# Substitutions in a nanobody against a cupin domain-containing protein

The target is a cupin domain-containing protein from Gammaproteobacteria.

Target sequence: MDIRKAQITDEFVVLDGQQRASRVAVNEGMYAALDRDFNQFRQCSLVAQYEFSGPWNSWEIHPAGDETVILLSGSATFTLLTGDGQQQVALATAGDYVLIPQGIWHTATTSEATRLLFITPGENTRHHQGAEPPAL

Starting nanobody, numbered sequentially rather than by an antibody scheme: EVQLVESGGGLVQPGRSLTLSCAASGFTSNNWAFGWYRQAPGKQRELVAAISGDDTYYADSVKGRFTISRDNAKNSIYLQMNSLRPEDTALYYCAAWLAVPKQSRPYWGQGTQVTVSS

This is the structural model for those sequences.
């Protein structure tokens, strides 16, 4: 492994099932590289930073493991679709985080220019588009 | 080297049906999601339908009339469009994105024109 400083906005990190880390350059070809090089994300997690302003307008589910989401700046409210209905978790102070259990549909809304750090098990991730939750 | 190529557009009369196809090469993992967008002249591109694994999405304007499907053996995504209306006239684009935390810019096809006119 090459030992050097990197910026998360330039290079994401893939963590594999044997606790090895690889850098992936953030560019137009990154998702093709992820698809090609990481065994369909079996036992892999992506460490990524994204910036948001307002609602996601989509829902996500990660069936292969728990997701960690850490607030770096701004504010966010996550909505999780549990067996008992919807639960909300607000992140307001930098360093606040939420663990999203595997198999839980979730979405978020944020303040303008909110930065979140994600550690996401990527295997078999699914999206549901739109603000309305997916049917269970 | 991923590639999306649409086909099946054309001129049809109101009330008729049309099937759009998208040949998708290089999208081999189960983590890819696909969608159909449309853009009418002077309007913004809008998501019409999407498929991610077994999950589907439809815009309210097409629910019950349009069906998205994926054939993994043929590496193809389809949009079945029934009961077509003049307001469905648009350039239709196939799109793909990786279904991980949101920040994937979609890969786009070139588009195929659908014109619904009597």
């Amino acid at each position: 492994m090459d030992i050097r400083k990197a910026q998360i906005t330039d290079e994401f990190v893939v963590l594999d099932g044997q606790q090895r880390a690889s850098r992936v350059a953030v560019n137009e070809g990154m998702y093709a590289a992820l698809d090609r090089d990481f065994n369909q994300f079996r036992q892999c997690s992506l460490v990524a930073q994204y910036e948001f302003s307002g609602p996601w307008n989509s829902w996500e589910i990660h069936p292969a493991g728990d997701e960690t989401v850490i607030l770096l700046s701004g504010s966010a409210t996550f909505t999780l679709l549990t067996g008992d209905g919807q639960q909300q978790v607000a992140l307001a102070t930098a360093g606040d985080y939420v663990l999203i259990p595997q198999g839980i549909w979730h979405t978020a809304t944020t303040s303008e220019a909110t930065r979140l750090l994600f550690i996401t098990p990527g295997e078999n991730t699914r999206h549901h588009q739109g603000a309305e939750p997916p049917a269970l | 080297e991923v590639q999306l190529v649409e086909s099946g557009g054309g001129l049809v009369q109101p009330g008729r049906s049309l099937t759009l196809s998208c040949a998708a090469s290089g999208f081999t993992s189960n983590n890819w999601a696909f969608g159909w967008y449309r853009q009418a002249p002077g309007k913004q591109r809008e998501l019409v339908a999407a498929i991610s694994g077994d999950d589907t999405y439809y815009a309210d304007s097409v629910k019950g009339r349009f069906t998205i499907s994926r054939d993994n053996a043929k590496n193809s995504i389809y949009l079945q469009m029934n009961s077509l209306r003049p307001e469905d006239t648009a350039l239709y684009y196939c799109a793909a994105w990786l279904a991980v935390p949101k920040q994937s810019r979609p890969y786009w096809g070139q588009g195929t024109q659908v014109t619904v006119s009597s």

Every structure and effect here comes from a computer model's assessment of the interface, not from measurement.

## S29G and S104R

The first mutant pairs S29G in CDR1 with S104R in CDR3, and its predicted binding is about the same as the starting design's. Gly29 gives up serine's contact with target Gln40 but hydrogen bonds to target Asp35 through its backbone. Arg104 only grazes target Tyr31, where serine rested. New contacts from binder Tyr107 may offset these losses. The starting design remains the current lead.

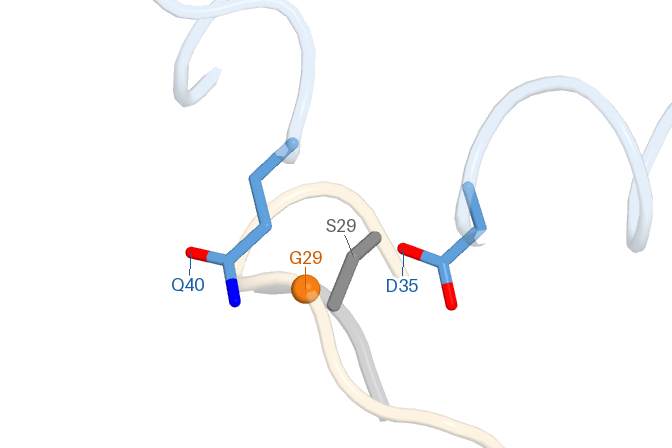
S29G beside target Asp35 and Gln40, with the old residue in gray, the new one in orange and target residues in blue. Here and below, any dashes link polar atoms that lie close in one sampled model; the text follows the consensus of the predictions, so the two can differ.

## N30G, L98N and A99I

Combining N30G in CDR1 with L98N and A99I in CDR3 gives a mutant predicted to bind more weakly, so it is dropped. The model cannot place it reliably, leaving no new contacts to inspect. In the current lead, Asn30 and Ala99 hardly meet the target, while Leu98 lies against target Tyr31. Putting a polar amide there could be costly, though the three effects cannot be separated.

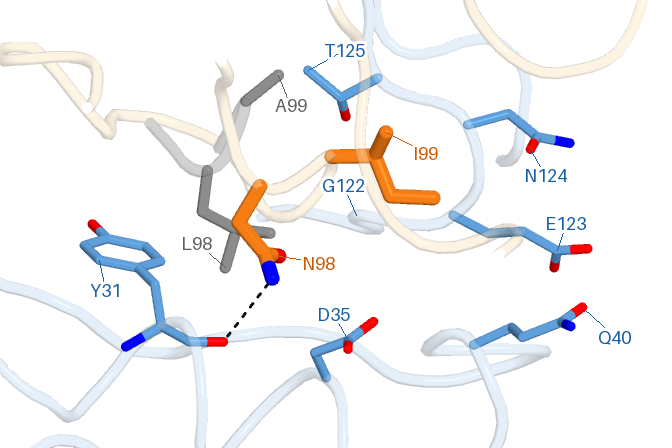
A99I and L98N, with target residues including Tyr31, Asp35 and Thr125.

## W32H

W32H, in CDR1, leaves predicted binding essentially unchanged and is not kept. The smaller histidine loses tryptophan's contact with target Ala32 and only brushes target Asp35. Other contacts shift, with binder Leu98 picking up Ala32, which may be why the large ring seems dispensable.

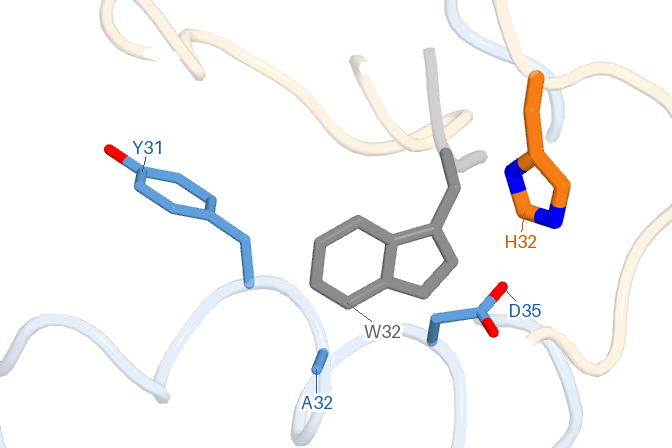
W32H near target Tyr31, Ala32 and Asp35.

## V100L

With V100L in CDR3, the nanobody is predicted to bind more tightly. Valine sits against target Tyr31 and makes a backbone hydrogen bond to target His127. Leucine instead reaches target Phe41 and Gly122, suggesting that its extra carbon lets it fill a largely nonpolar site more fully. Nearby, binder Arg105 gains a salt bridge to target Glu28, as binder Tyr107 loses its hydrogen bond there. This mutant becomes the current lead.

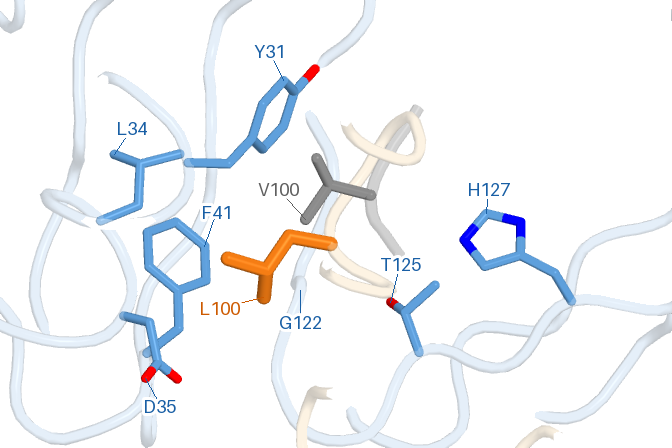
V100L among target residues including Tyr31, Phe41 and Gly122.

## S52D and L98M

Adding S52D in CDR2 and L98M in CDR3 tightens predicted binding again. Asp52 keeps serine's hydrogen bond to the backbone of target His127, and its negative charge adds a salt bridge to target Arg126. Met98 touches target Tyr31 and Asp35, just as leucine does. The new charge pair is the more obvious explanation, but neither substitution is tested alone. Both are carried forward.

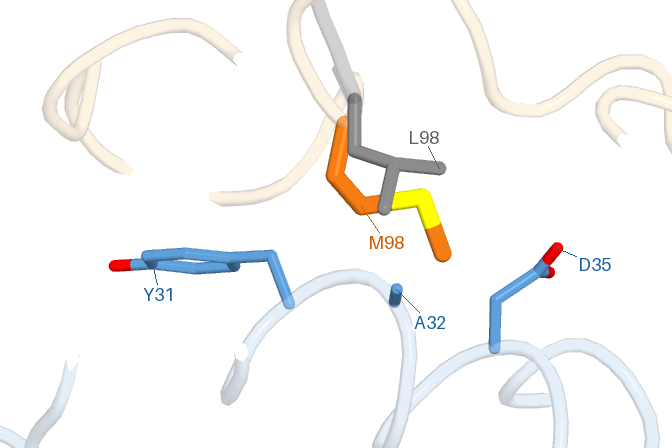
L98M alongside target Tyr31, Ala32 and Asp35.

## L100Y and K102R

The CDR3 pair L100Y and K102R is predicted to bind more weakly than the current lead, which stays. Leu100 nestles among target Tyr31, Leu34, Phe41 and Gly122, whereas the bulkier tyrosine meets only target Leu46.

Binder Lys102 runs past target Tyr50, Phe52, Trp56 and Phe118 and forms a salt bridge with target Glu60. This setting suits lysine's hydrocarbon stem and charged tip. Arginine has the same charge but retains only Trp56, so either substitution could be responsible.

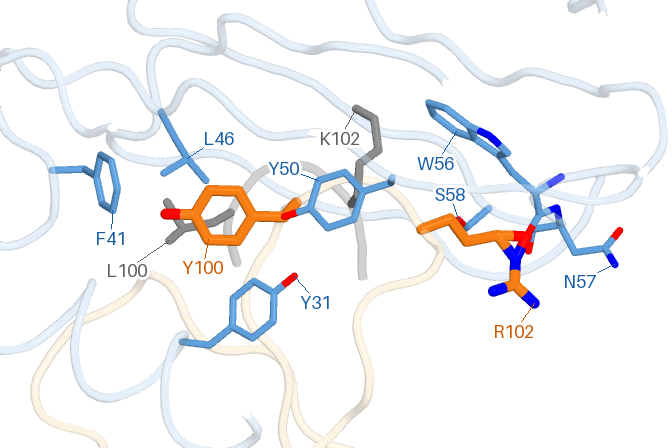
L100Y and K102R, with target residues including Phe41, Leu46, Tyr50 and Trp56.

## P101H

P101H, in CDR3, makes little difference to predicted binding and is left behind. Proline touches target Thr120 and hydrogen bonds through its backbone to target Tyr50, while histidine leans on target Tyr31 and Tyr50. Binder Ala99 gains contacts as Lys102 loses some, so the loop appears to exchange one comparable arrangement for another.

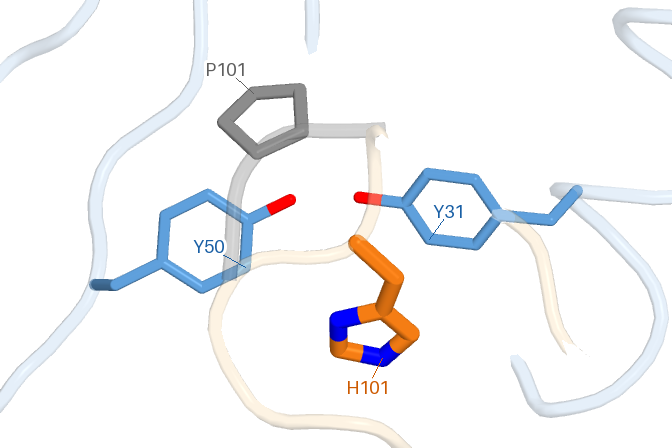
P101H by target Tyr31 and Tyr50, with the old binder superimposed on the new pose.

## Y107F

The Y107F mutant, altered in CDR3, is predicted to bind more weakly. Tyr107 hydrogen bonds to the backbone of target Glu28, Gly29 and Ala32, around the start of a helix. Phenylalanine lacks only the hydroxyl, yet loses those bonds and scarcely reaches Glu28. The hydroxyl therefore seems to hold the ring against the target, and the current lead keeps its tyrosine.

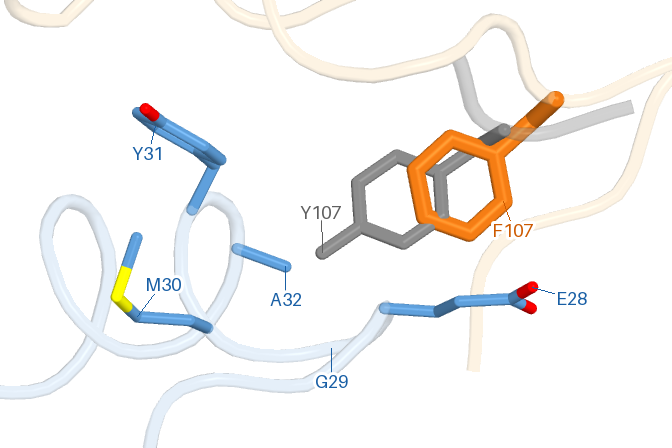
Y107F next to the target segment from Glu28 to Ala32.

## Y57Q, M98Y and L100M

Together, Y57Q in CDR2 and M98Y and L100M in CDR3 weaken predicted binding, and none is kept. Gln57 trades contact with target Gly130 for His128 and hydrogen bonds to the backbone of target Gln129. Tyr98 adds a hydrogen bond to target Asp35.

Met100 still reaches target Phe41 but loses Tyr31, Leu34 and the backbone bond to His127. New hydrogen bonds need not repay lost packing, since polar groups must give up water to form them.

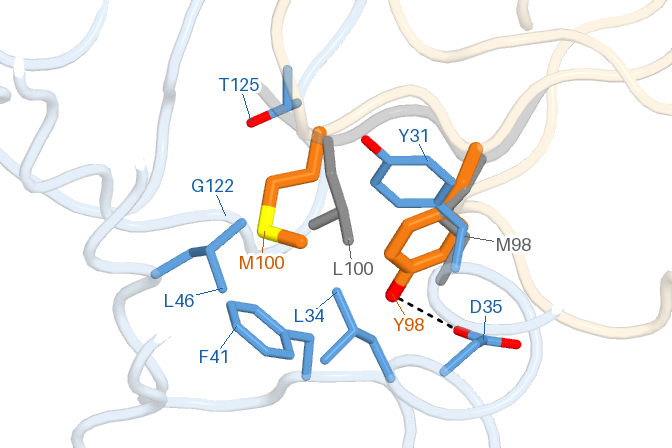
L100M and M98Y amid target residues including Tyr31, Asp35, Phe41 and Leu46.

## Y57W and P101S

Predicted binding holds steady with Y57W in CDR2 and P101S in CDR3, so the current lead is unchanged. Trp57 preserves the aromatic contact with target Gln129, though not the one with Gly130. Ser101 meets target Tyr31 in place of proline's partners, Tyr50 and Thr120. As with histidine, the loop seems able to manage without proline's rigidity.

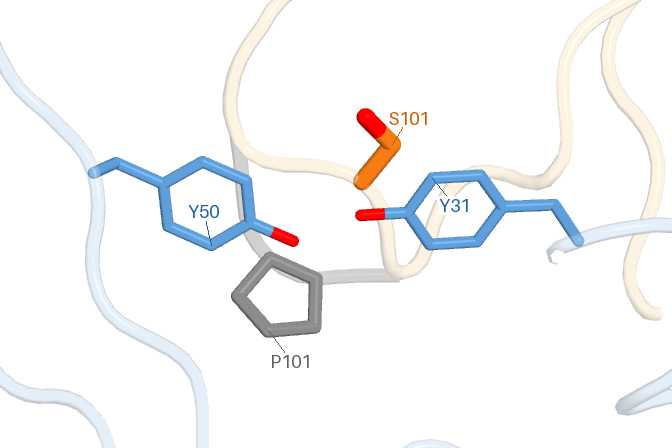
P101S near target Tyr31 and Tyr50, with the old binder overlaid on the new pose.

## L100V

L100V restores the original CDR3 residue, and the mutant is predicted to bind more weakly. Valine touches only target Thr125, giving up leucine's contacts with Tyr31, Leu34, Phe41 and Gly122 and its backbone bond to His127. This reversal supports the idea that valine is too short to fill the site. Leucine stays.

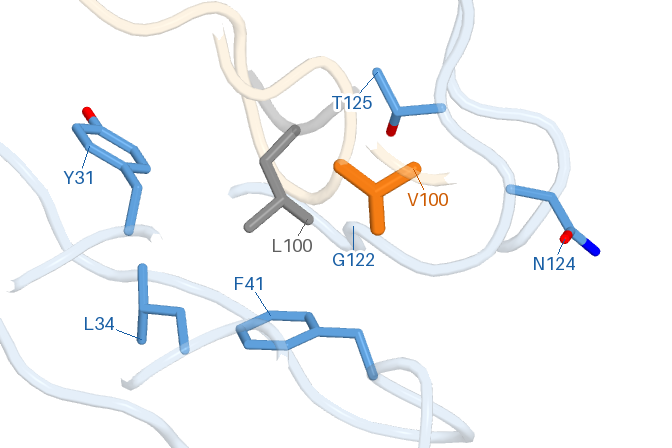
L100V with target residues including Leu34, Phe41 and Thr125.

## D52W

After D52W in CDR2, predicted binding is far weaker, and the mutant is discarded. No dependable bound structure emerges, so tryptophan's contacts are unknown. It cannot replace aspartate's salt bridge to target Arg126, and its bulk may also crowd the target strand.

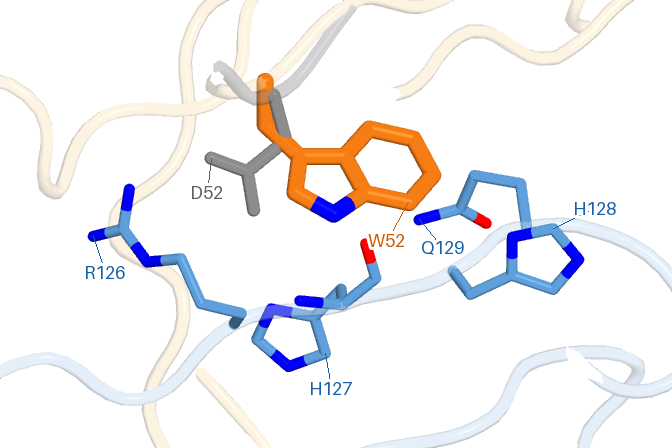
D52W beside target Arg126 through Gln129, with the mutant superimposed on the earlier design's pose.

## Y57R, M98V and L100M

A mutant carrying Y57R in CDR2 with M98V and L100M in CDR3 is predicted to bind much more weakly and is not adopted. The contacts do not explain so large a drop. Arg57 gains a salt bridge to target Glu132, Val98 still meets target Tyr31 and Asp35, and Met100 keeps most of leucine's partners. Some packing disappears elsewhere, including that of binder Lys102 against target Phe52, but no single cause stands out.

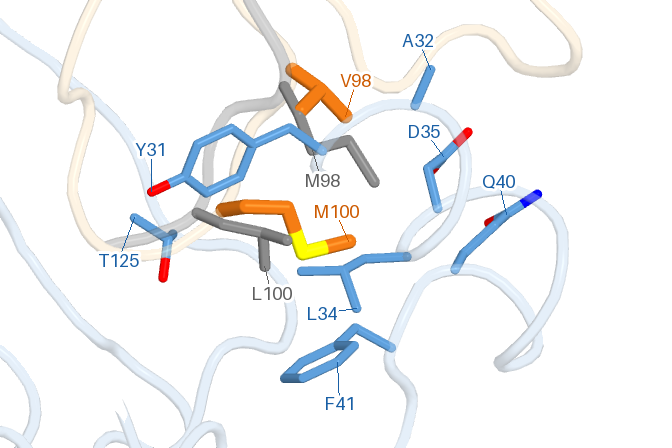
L100M and M98V near target residues including Tyr31, Leu34, Asp35 and Phe41.

## D52T, Y57S and S104V

D52T and Y57S in CDR2, joined by S104V in CDR3, sharply weaken predicted binding. Thr52 keeps the hydrogen bond to the backbone of target His127 but has no charge to pair with Arg126. The small Ser57 touches target His128 instead of Gln129 and Gly130, and Val104 loses serine's contact with target Tyr31. The missing salt bridge is a plausible contributor, consistent with D52W. The current lead stands.

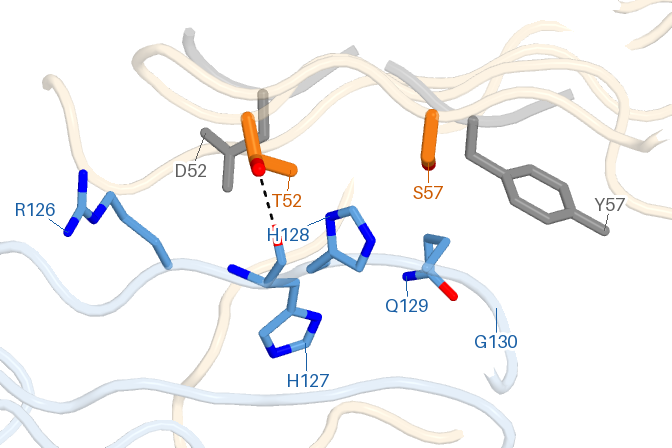
D52T and Y57S along the target stretch from Arg126 to Gly130.

## A99L, P101N and S104E

With A99L, P101N and S104E, all in CDR3, the nanobody is predicted to bind more tightly. Where alanine only skims the surface, Leu99 rests on target His127 and bonds to it through its own backbone. Asn101 shifts to target Tyr31. Glu104 leaves that residue and hydrogen bonds to target Ser58, His127 and Gln129, polar partners well suited to a carboxylate.

Binder Lys102 and Gln103 also gain hydrogen bonds, while Asp52 loses its bond to target His127. The benefit may come from this wider rearrangement, and no one substitution can be credited. All three enter the current lead.

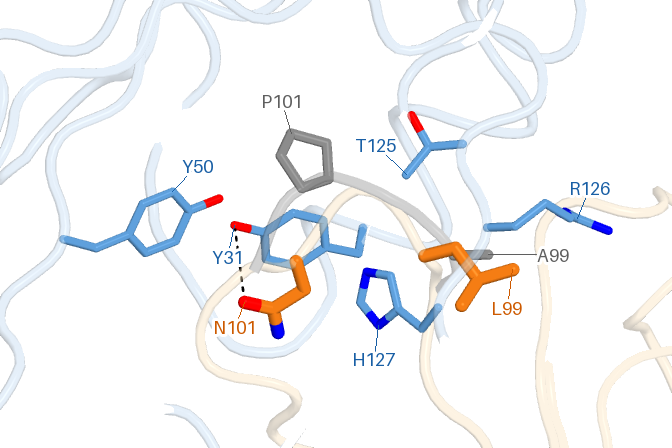
P101N and A99L with target residues including Tyr31, Tyr50 and His127, the old binder overlaid on the new pose.

## D52F and L100V

Much weaker binding is predicted for D52F in CDR2 combined with L100V in CDR3, and neither is retained. Phe52 lies against target His127 and Gln129 but forfeits the salt bridge to Arg126. Val100 finds target Leu46 and Thr120 while losing Phe41 and the backbone bond to Tyr50. Both losses echo earlier mutants, so both may contribute.

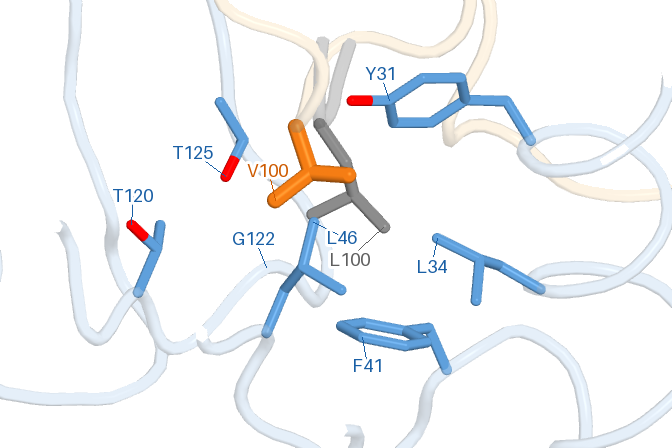
L100V surrounded by target residues including Tyr31, Phe41, Leu46 and Thr120.

## N31D and L100G

Pairing N31D in CDR1 with L100G in CDR3 yields a mutant predicted to bind far more weakly, and it is set aside. Its position on the target is too uncertain to interpret. In the current lead, Asn31 hydrogen bonds to target Asp35 and the backbone of Gln40, so an aspartate there might be repelled. Glycine at binder position 100 removes the nonpolar side chain altogether and may loosen the loop.

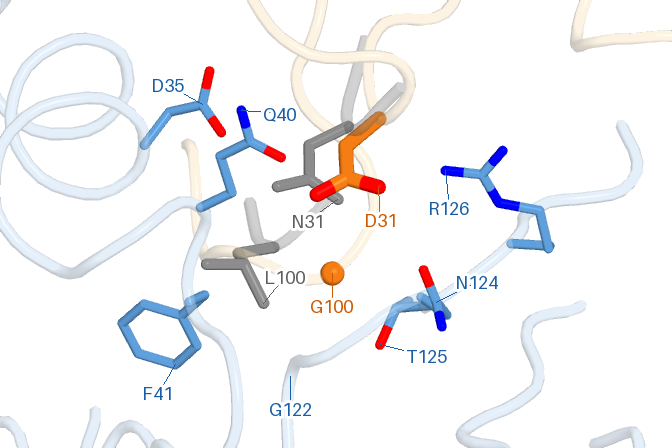
L100G and N31D near target residues including Asp35, Gln40 and Phe41, with the mutant placed on the earlier design's pose.

## Y57D and Y107P

Y57D in CDR2 and Y107P in CDR3 cause a large fall in predicted binding, leaving the current lead in place. Asp57 still touches target Gln129 but not Gly130. Pro107 makes no lasting contact, losing tyrosine's hydrogen bonds to the backbone of target Glu28 and Ala32. Binder Glu104 also loses its bonds to target Ser58 and Gln129. Given Y107F, losing Tyr107 probably accounts for part of the fall.

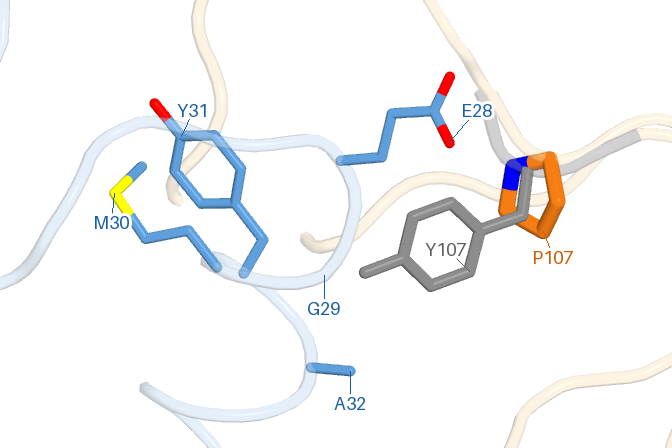
Y107P beside target Glu28 through Ala32.

## The final design

The best design carries S52D, L98M, A99L, V100L, P101N and S104E. It is predicted to bind far more tightly than the starting nanobody, and its interface is modelled with confidence.

Final sequence: EVQLVESGGGLVQPGRSLTLSCAASGFTSNNWAFGWYRQAPGKQRELVAAIDGDDTYYADSVKGRFTISRDNAKNSIYLQMNSLRPEDTALYYCAAWMLLNKQERPYWGQGTQVTVSS

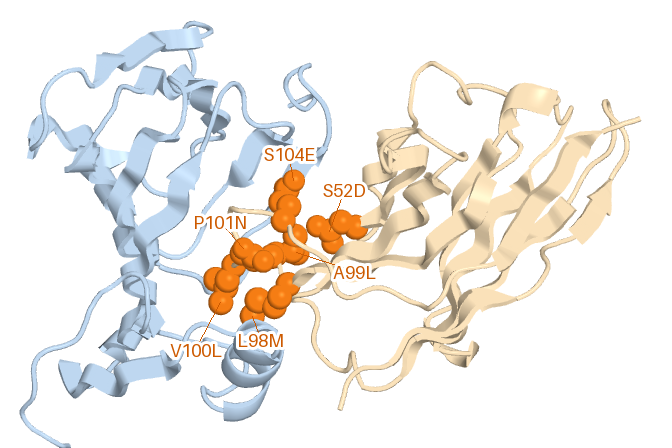
The final complex, with the target in pale blue, the binder in pale orange and side chains that differ from the start as orange spheres.

## What this target wants from a binder

The predictions favor an interface built mainly on CDR3, with the clearest evidence at binder positions 100 and 107. Position 100 prefers leucine, a nonpolar side chain long enough to span target Tyr31, Phe41 and Gly122. Position 107 prefers tyrosine, whose hydroxyl can bond to the target backbone near Glu28 and Ala32. In CDR2, the favored residue at 52 is aspartate, opposite target Arg126. Every mutant that replaces it is predicted to bind far more weakly.

Other preferences rest on combined substitutions and are less certain. On the binder, they include an aromatic ring at 57 against target Gln129, nonpolar side chains at 98 and 99, a lysine at 102 reaching target Glu60 and Glu67, and a glutamate at 104 among polar partners. Binder positions 29, 32 and 101 appear more tolerant.

The predictions argue against shortening Leu100, removing the hydroxyl of Tyr107 or replacing Asp52 with a neutral or bulky residue. Tyrosine or methionine at 100 and nonaromatic residues at 57 appear only in combinations with weaker predicted binding. Some of those mutants gain a hydrogen bond or salt bridge, so a new contact should always be weighed against what the rest of the interface gives up.